Engineer: The target is thiamin biosynthesis protein S from the red algal class Florideophyceae, and the binder is a nanobody.

Target sequence: MTDQYLVIQINGKPFCCESSMSIEELLSYLNISIELNLIEYNREILSSSQLHHTFIKSNDQLEIITVVGGG

Starting nanobody: QVQLQESGGGLVQPGSSLRLSCAASGFTFSNSGMHWVRQAPGKGPEWVSSISSSGRRANYATSVKGRFSISRDNPSKTLYLQMNSLRPEDSAVYYCARTDEGHFLEELINEKYRGQGTQVTVSS

A model of the two together, with the target as the first chain:
Amino acid sequence: MTDQYLVIQINGKPFCCESSMSIEELLSYLNISIELNLIEYNREILSSSQLHHTFIKSNDQLEIITVVGGG
Amino acid sequence: QVQLQESGGGLVQPGSSLRLSCAASGFTFSNSGMHWVRQAPGKGPEWVSSISSSGRRANYATSVKGRFSISRDNPSKTLYLQMNSLRPEDSAVYYCARTDEGHFLEELINEKYRGQGTQVTVSS
């Protein structure tokens, strides 16, 4: 646990966090509804069941695509 | 209470070097990733560099990669930025910052994450 720092790209912007988390946890932290958004992770669309089992790694790319309009 | 104090800024000529320091207190320094962000007058905040809690991994913005070097000394709770080959576009207030969880790096300009800053001015 000597390196607890990750930087990923979310919609092209660098995002840092101090520990790995699942995509589901990340979306909850960002207050993003999985019902209103498609999640593309490292160029693969994730199903809702995959969100819990997929964990971020440094340099990952996440695109959050709103399907019913922005806010 | 988290406190961060930047120092080492100044007025220098293009091509010069400066080493910035950031003294930290009020948290477990060795458990936190640390960051440098800068802001020039009339511009939005710009992320410069980040370093892992152990100091073994560092990341740099494209604009400074190869010229700047981030480091830390965990026993003394001090973060550093070695800036070489300085250019006029590097002129800004430089802030050190810490995060507790996840944040977009541009948010670190918010006062609750950073110190008071140290001015770097590069002019001919």
């Amino acid at each position: 646990m000597t390196d607890q720092y990750l930087v990923i790209q979310i919609n092209g912007k660098p995002f840092c966090c101090e520990s790995s988390m699942s995509i589901e946890e990340l979306l909850s932290y960002l207050n993003i509804s999985i019902e209103l958004n498609l999640i593309e992770y490292n160029r693969e669309i994730l199903s809702s069941s995959q969100l819990h089992h997929t964990f971020i790694k440094s340099n990952d790319q996440l695109e959050i695509i709103t399907v019913v309009g922005g806010g | 209470q988290v406190q961060l104090q930047e120092s080492g800024g100044g007025l220098v000529q293009p091509g010069s070097s400066l080493r910035l320091s950031c003294a930290a207190s009020g948290f477990t320094f060795s458990n936190s990733g640390m960051h440098w962000v800068r802001q020039a007058p009339g511009k939005g905040p710009e992320w410069v560099s980040s370093i892992s809690s152990s100091g073994r991994r560092a990341n740099y913005a494209t604009s400074v990669k190869g010229r700047f070097s981030i480091s830390r000394d965990n026993p003394s709770k001090t973060l550093y930025l070695q800036m070489n080959s300085l250019r006029p576009e590097d002129s800004a207030v430089y802030y050190c910052a810490r995060t507790d969880e996840g944040h977009f790096l541009e948010e670190l300009i918010n006062e609750k994450y950073r110190g008071q800053g140290t001015q770097v001015t590069v002019s001919s």

Where does the nanobody sit?

Analyst: Mainly against the target's strands, from Y5 to E18, reaching D3 in a loop and Y29 in a helix. Binder H103 and L105, in CDR3, form backbone hydrogen bonds with target C16 and P14, while CDR1 and CDR2 meet target Y5 and D3. Numbering is sequential along each chain, not an antibody scheme. All structures are predicted, and each outcome comes from comparing computed interface scores, not from measurement.

Engineer: Take H35F/T99K first. Binder H35 rests against target Y5, and binder T99 grazes target E18. What happens?

Analyst: The modelled interaction gets weaker than at the start. The candidate has no reliable pose, and the two swaps' effects cannot be separated.

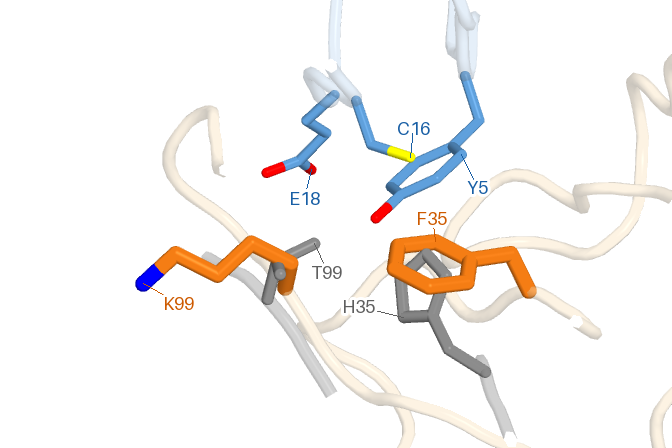
H35F/T99K near target Y5, C16 and E18, with old side chains gray, new ones orange and target residues blue. Throughout, dashed lines are the polar contacts of just the one model drawn; only those that persist from model to model count as bonds in the text.

Engineer: What about L105P? This leucine lies against target P14 and C16, besides making its backbone bond to P14.

Analyst: Computed binding goes down, and the placement is uncertain. Proline lacks a backbone NH and restricts the chain, so it probably disrupts that pairing.

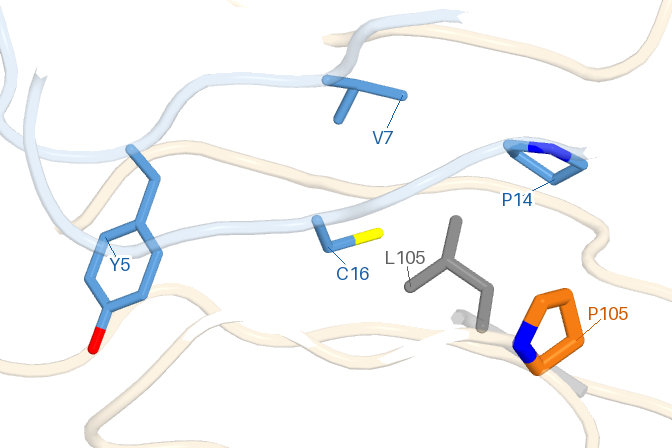
L105P with target Y5, V7, P14 and C16.

Engineer: And S32R/F104M? S32 in CDR1 skims target E18, while F104 in CDR3 nestles against target I10, K13 and F15.

Analyst: That pair is predicted to bind more weakly, with no dependable contacts to inspect. Losing the flat aromatic ring may matter, but so may adding arginine.

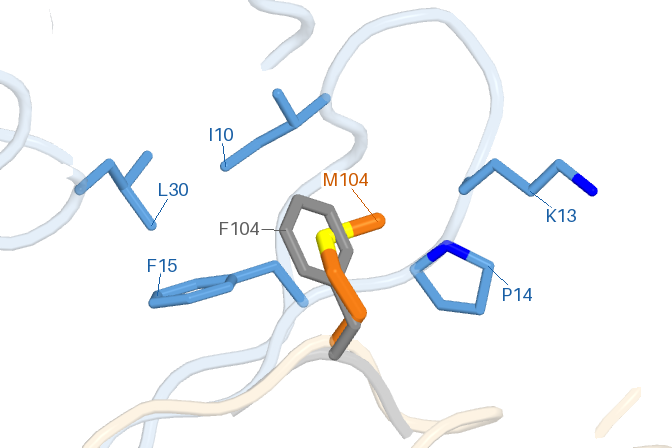
F104M among target I10, K13, P14, F15 and L30.

Engineer: Consider F104W/L105I, changing both the ring against target I10, K13 and F15 and the leucine against target P14 and C16.

Analyst: It is predicted to be neutral, so the start remains the running best. Those contacts persist, and the tryptophan also reaches target L30. Binder W47 meets target V7, and binder N59 hydrogen-bonds to target S58. Similar hydrophobic side chains seem tolerated, but extra contacts need not bring a gain.

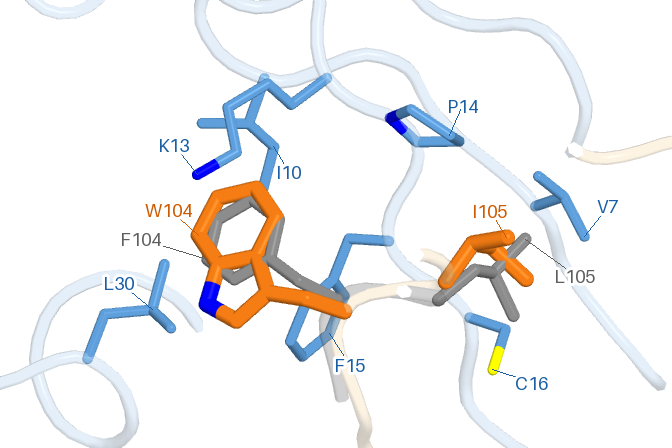
F104W/L105I with target V7, I10, K13, P14, F15, C16 and L30.

Engineer: How does S52W/D100H fare? S52 in CDR2 touches and hydrogen-bonds to target D3, and D100 in CDR3 just brushes target E18.

Analyst: It is inferior by the score and lacks a trustworthy pose. Tryptophan may be too bulky to replace a small hydroxyl beside the aspartate, though D100H could contribute.

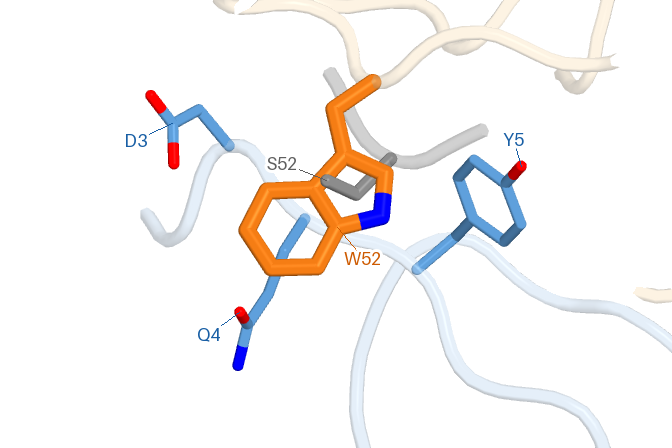
S52W beside target D3, Q4 and Y5.

Engineer: Suppose the leucine against target P14 and C16 becomes tyrosine, L105Y.

Analyst: The swap is predicted to be deleterious, and its contacts are uncertain. Tyrosine retains the backbone NH, so its size or polarity is the likelier problem.

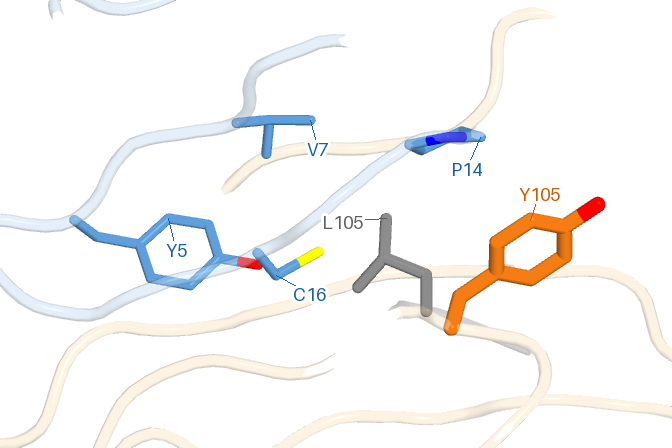
L105Y near target Y5, V7, P14 and C16.

Engineer: What of S32R/F104L, replacing the serine near target E18 and the ring on target I10, K13 and F15?

Analyst: Computed binding drops, with no clear placement. This fits a preference for an aromatic at binder position 104, but both candidates lacking the ring also carry S32R, so the cause stays open.

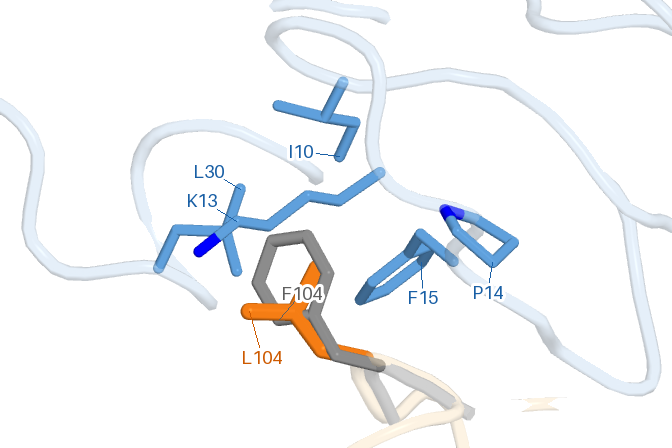
F104L with target I10, K13, P14, F15 and L30.

Engineer: And T99F alone? That CDR3 threonine hardly reaches target E18.

Analyst: The modelled interaction is about the same, and the swap is not kept. Phenylalanine finds no consistent target contact, so its added surface apparently goes unused.

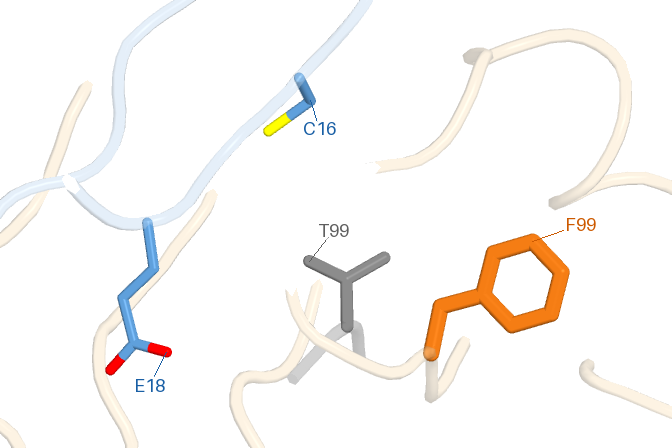
T99F near target C16 and E18.

Engineer: Binder N59, in CDR2, lightly touches target Y5 and V7. What does N59I do?

Analyst: Computed binding holds level, so asparagine stays. Isoleucine does settle against target V7, but this small hydrophobic contact seems to give no net benefit.

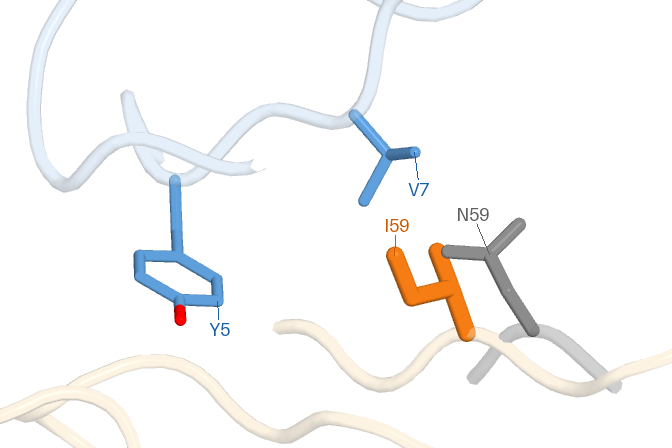
N59I beside target Y5 and V7.

Engineer: Next is R57S/L105P. R57 in CDR2 leans on target D3, and the leucine pairs with target P14.

Analyst: The candidate is predicted to bind more weakly and cannot be placed reliably. L105P is unfavorable by itself, so this says little about R57S.

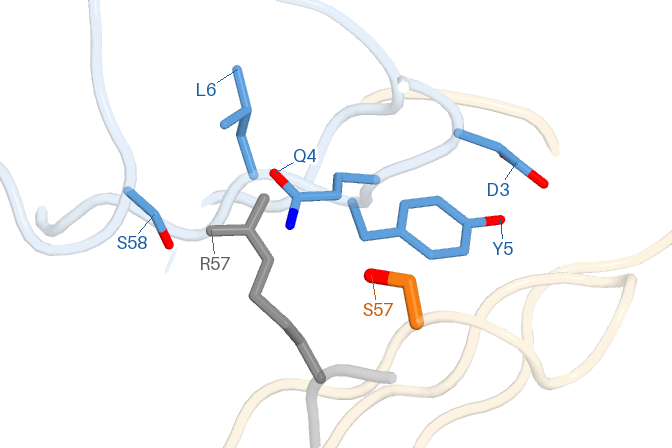
R57S with target D3, Q4, Y5, L6 and S58.

Engineer: S50 in CDR2 sits against target Y5 and hydrogen-bonds to it. What about S50A?

Analyst: That is predicted to be neutral and is not carried forward. Alanine still touches target Y5 without the hydrogen bond, suggesting the bond contributes little.

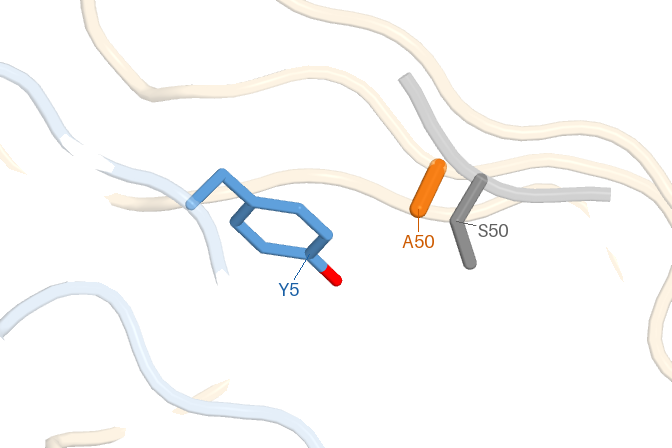
S50A beside target Y5.

Engineer: And E101L? This CDR3 glutamate makes only glancing contact with target C16, C17, E18 and Y29.

Analyst: The modelled interaction weakens, leaving the start as the running best. No convincing pose emerges, and the old contacts do not explain the loss.

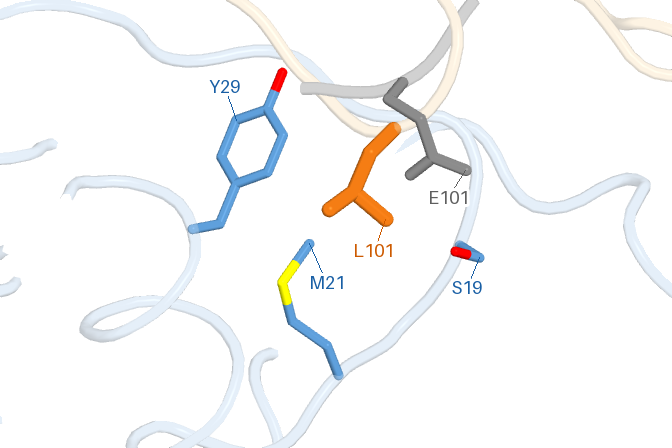
E101L near target S19, M21 and Y29.

Engineer: Its neighbor G102 hydrogen-bonds through its backbone to target Y29. How does G102M compare?

Analyst: It is predicted to bind far more tightly and becomes the running best. Methionine keeps that bond and lies against target F15, C16, C17, M21 and Y29. Its flexible, nonpolar side chain probably fills a hydrophobic patch that glycine leaves uncovered. Elsewhere, binder W47 gains contact with target V7 and P14, and binder N59 with target V7, while binder H35 no longer rests on target Y5.

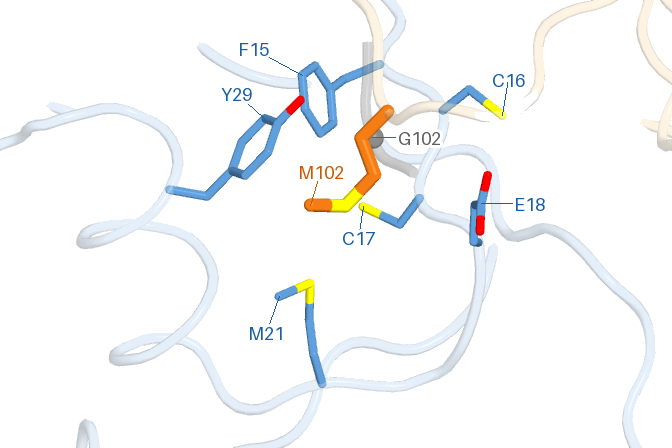
G102M among target F15, C16, C17, E18, M21 and Y29.

Engineer: On that background, what about I51W/A58F? Neither CDR2 residue consistently touches the target.

Analyst: Computed binding falls sharply, and the pose is unresolved. Two large rings might distort the nanobody around CDR2, but no target contact accounts for the result.

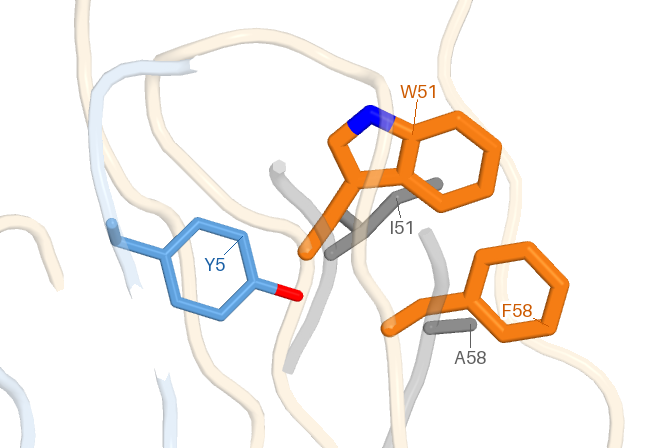
I51W/A58F laid onto the earlier design's pose, with target Y5.

Engineer: Then S50T/L105G? Binder S50 now only grazes target V7. Binder L105 covers target V7, P14 and C16 and retains its backbone bond.

Analyst: This is far inferior to the running best by the score, with no reliable placement. Glycine removes the hydrophobic side chain and loosens the backbone, a plausible cause, although S50T is not tested alone.

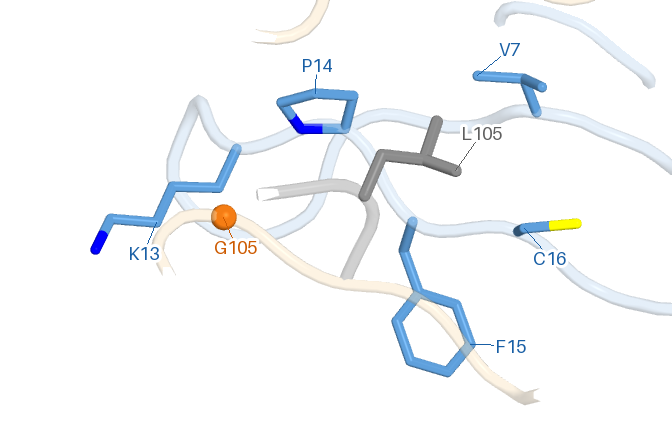
L105G laid onto the earlier design's pose, with target V7, K13, P14, F15 and C16.

Engineer: What about S50D/D100P? The old residues just brush target V7 and E18, respectively.

Analyst: The pair is predicted to be strongly deleterious, and its contacts cannot be trusted. A charge near the valine could be costly, or proline could bend CDR3 unfavorably.

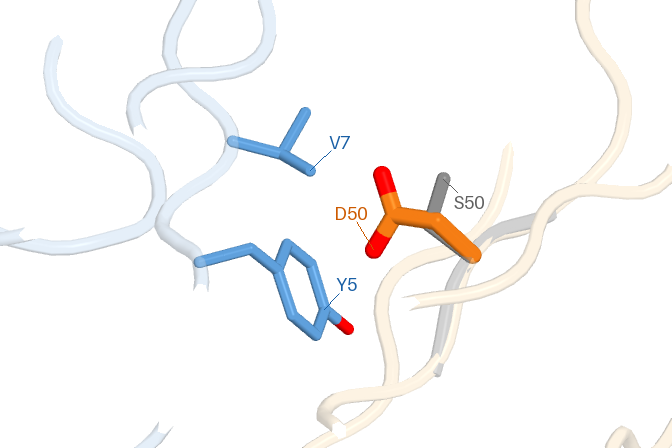
S50D laid onto the earlier design's pose, with target Y5 and V7.

Engineer: And I51F/E101Y? The isoleucine has no stable target contact, and the glutamate now skims only target E18.

Analyst: The modelled interaction gets much weaker. Tyrosine rests on target E18 and pairs with its backbone, but the pose shifts. Binder S53, R57 and N59 gain contacts with target E18, D3 and Y5, respectively. Meanwhile binder W47 leaves target P14, and binder S52 loses packing and S54 a backbone bond at target D3. The rearrangement may cost more than it supplies, though neither swap can be singled out.

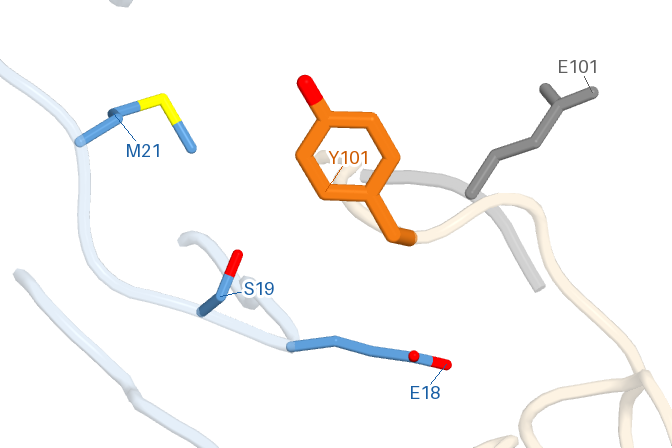
E101Y near target E18, S19 and M21.

Engineer: Binder H103 pairs backbone to backbone with target C16. What does H103M do?

Analyst: Computed binding goes up greatly, so it joins G102M in the running best. The backbone bond remains, no new contact appears, and binder W47 loses its packing against target V7. The contacts therefore do not explain the gain. Methionine may simply suit this extended backbone better.

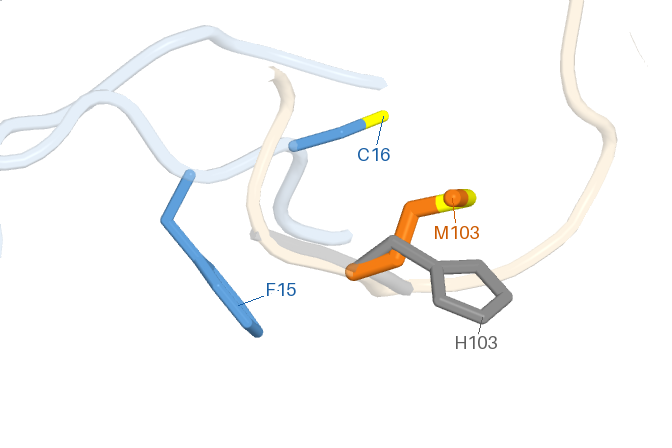
H103M beside target F15 and C16.

Engineer: How about G33I/R57H? G33 in CDR1 has no lasting target contact. Binder R57 now forms a salt bridge with target D3 and touches target S58.

Analyst: The candidate is predicted to bind more tightly, and both swaps are kept. Isoleucine meets target Y5, L6 and C16. Histidine gives up the salt bridge and lies against target L6 and S58, while binder S53 gains a backbone hydrogen bond to target D3. Added packing plausibly outweighs the lost charge pair, but neither swap can take the credit alone.

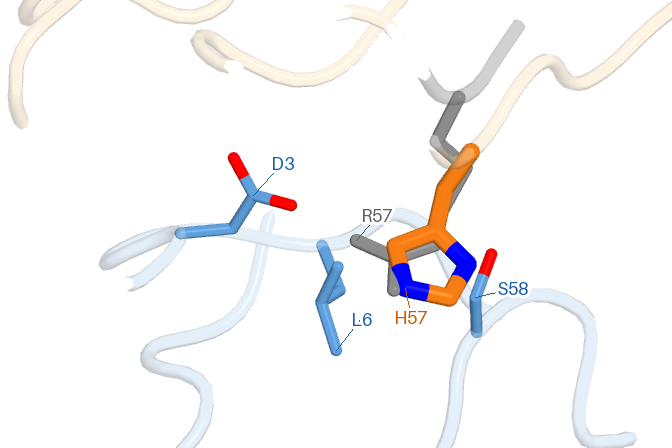
R57H with target D3, L6 and S58.

Engineer: Which design is best overall?

Analyst: The one carrying G33I/R57H/G102M/H103M. It is far superior to the start by the score, and its interface is predicted with confidence.

Its sequence: QVQLQESGGGLVQPGSSLRLSCAASGFTFSNSIMHWVRQAPGKGPEWVSSISSSGRHANYATSVKGRFSISRDNPSKTLYLQMNSLRPEDSAVYYCARTDEMMFLEELINEKYRGQGTQVTVSS

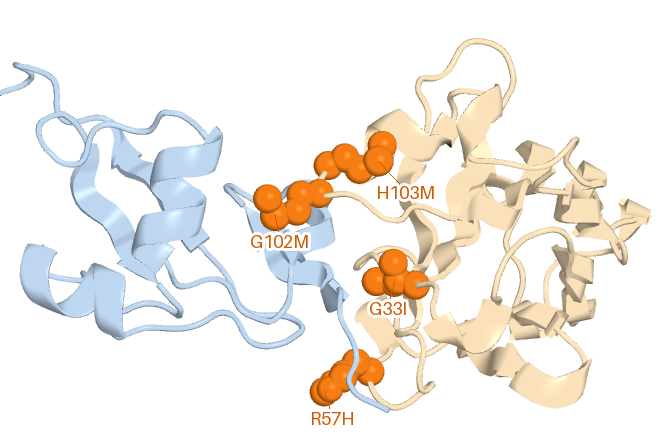
The whole final complex, with the target pale blue, the binder pale orange and side chains that differ from the start as orange spheres.

Engineer: So what does this target want from a binder?

Analyst: The predictions favor a hydrophobic CDR3 stretch whose backbone, at positions 103 and 105, pairs with target C16 and P14. Methionines at binder 102 and 103 have the clearest support, the first covering the patch around target F15, M21 and Y29. An aromatic at binder 104 appears to suit target I10, K13 and F15, while leucine or isoleucine at 105 suits target P14 and C16.

Around that core, they favor binder I33 and H57 together beside target L6. Small polar serines at binder 52 to 54 hydrogen-bond to target D3, and binder R56 supplies a salt bridge to it.

They disfavor proline or tyrosine at binder 105 and leucine at 101. Less certainly, because these swaps come in pairs, they also argue against glycine at 105, losing the ring at 104, aspartate at 50, and large aromatics at 51, 52 or 58.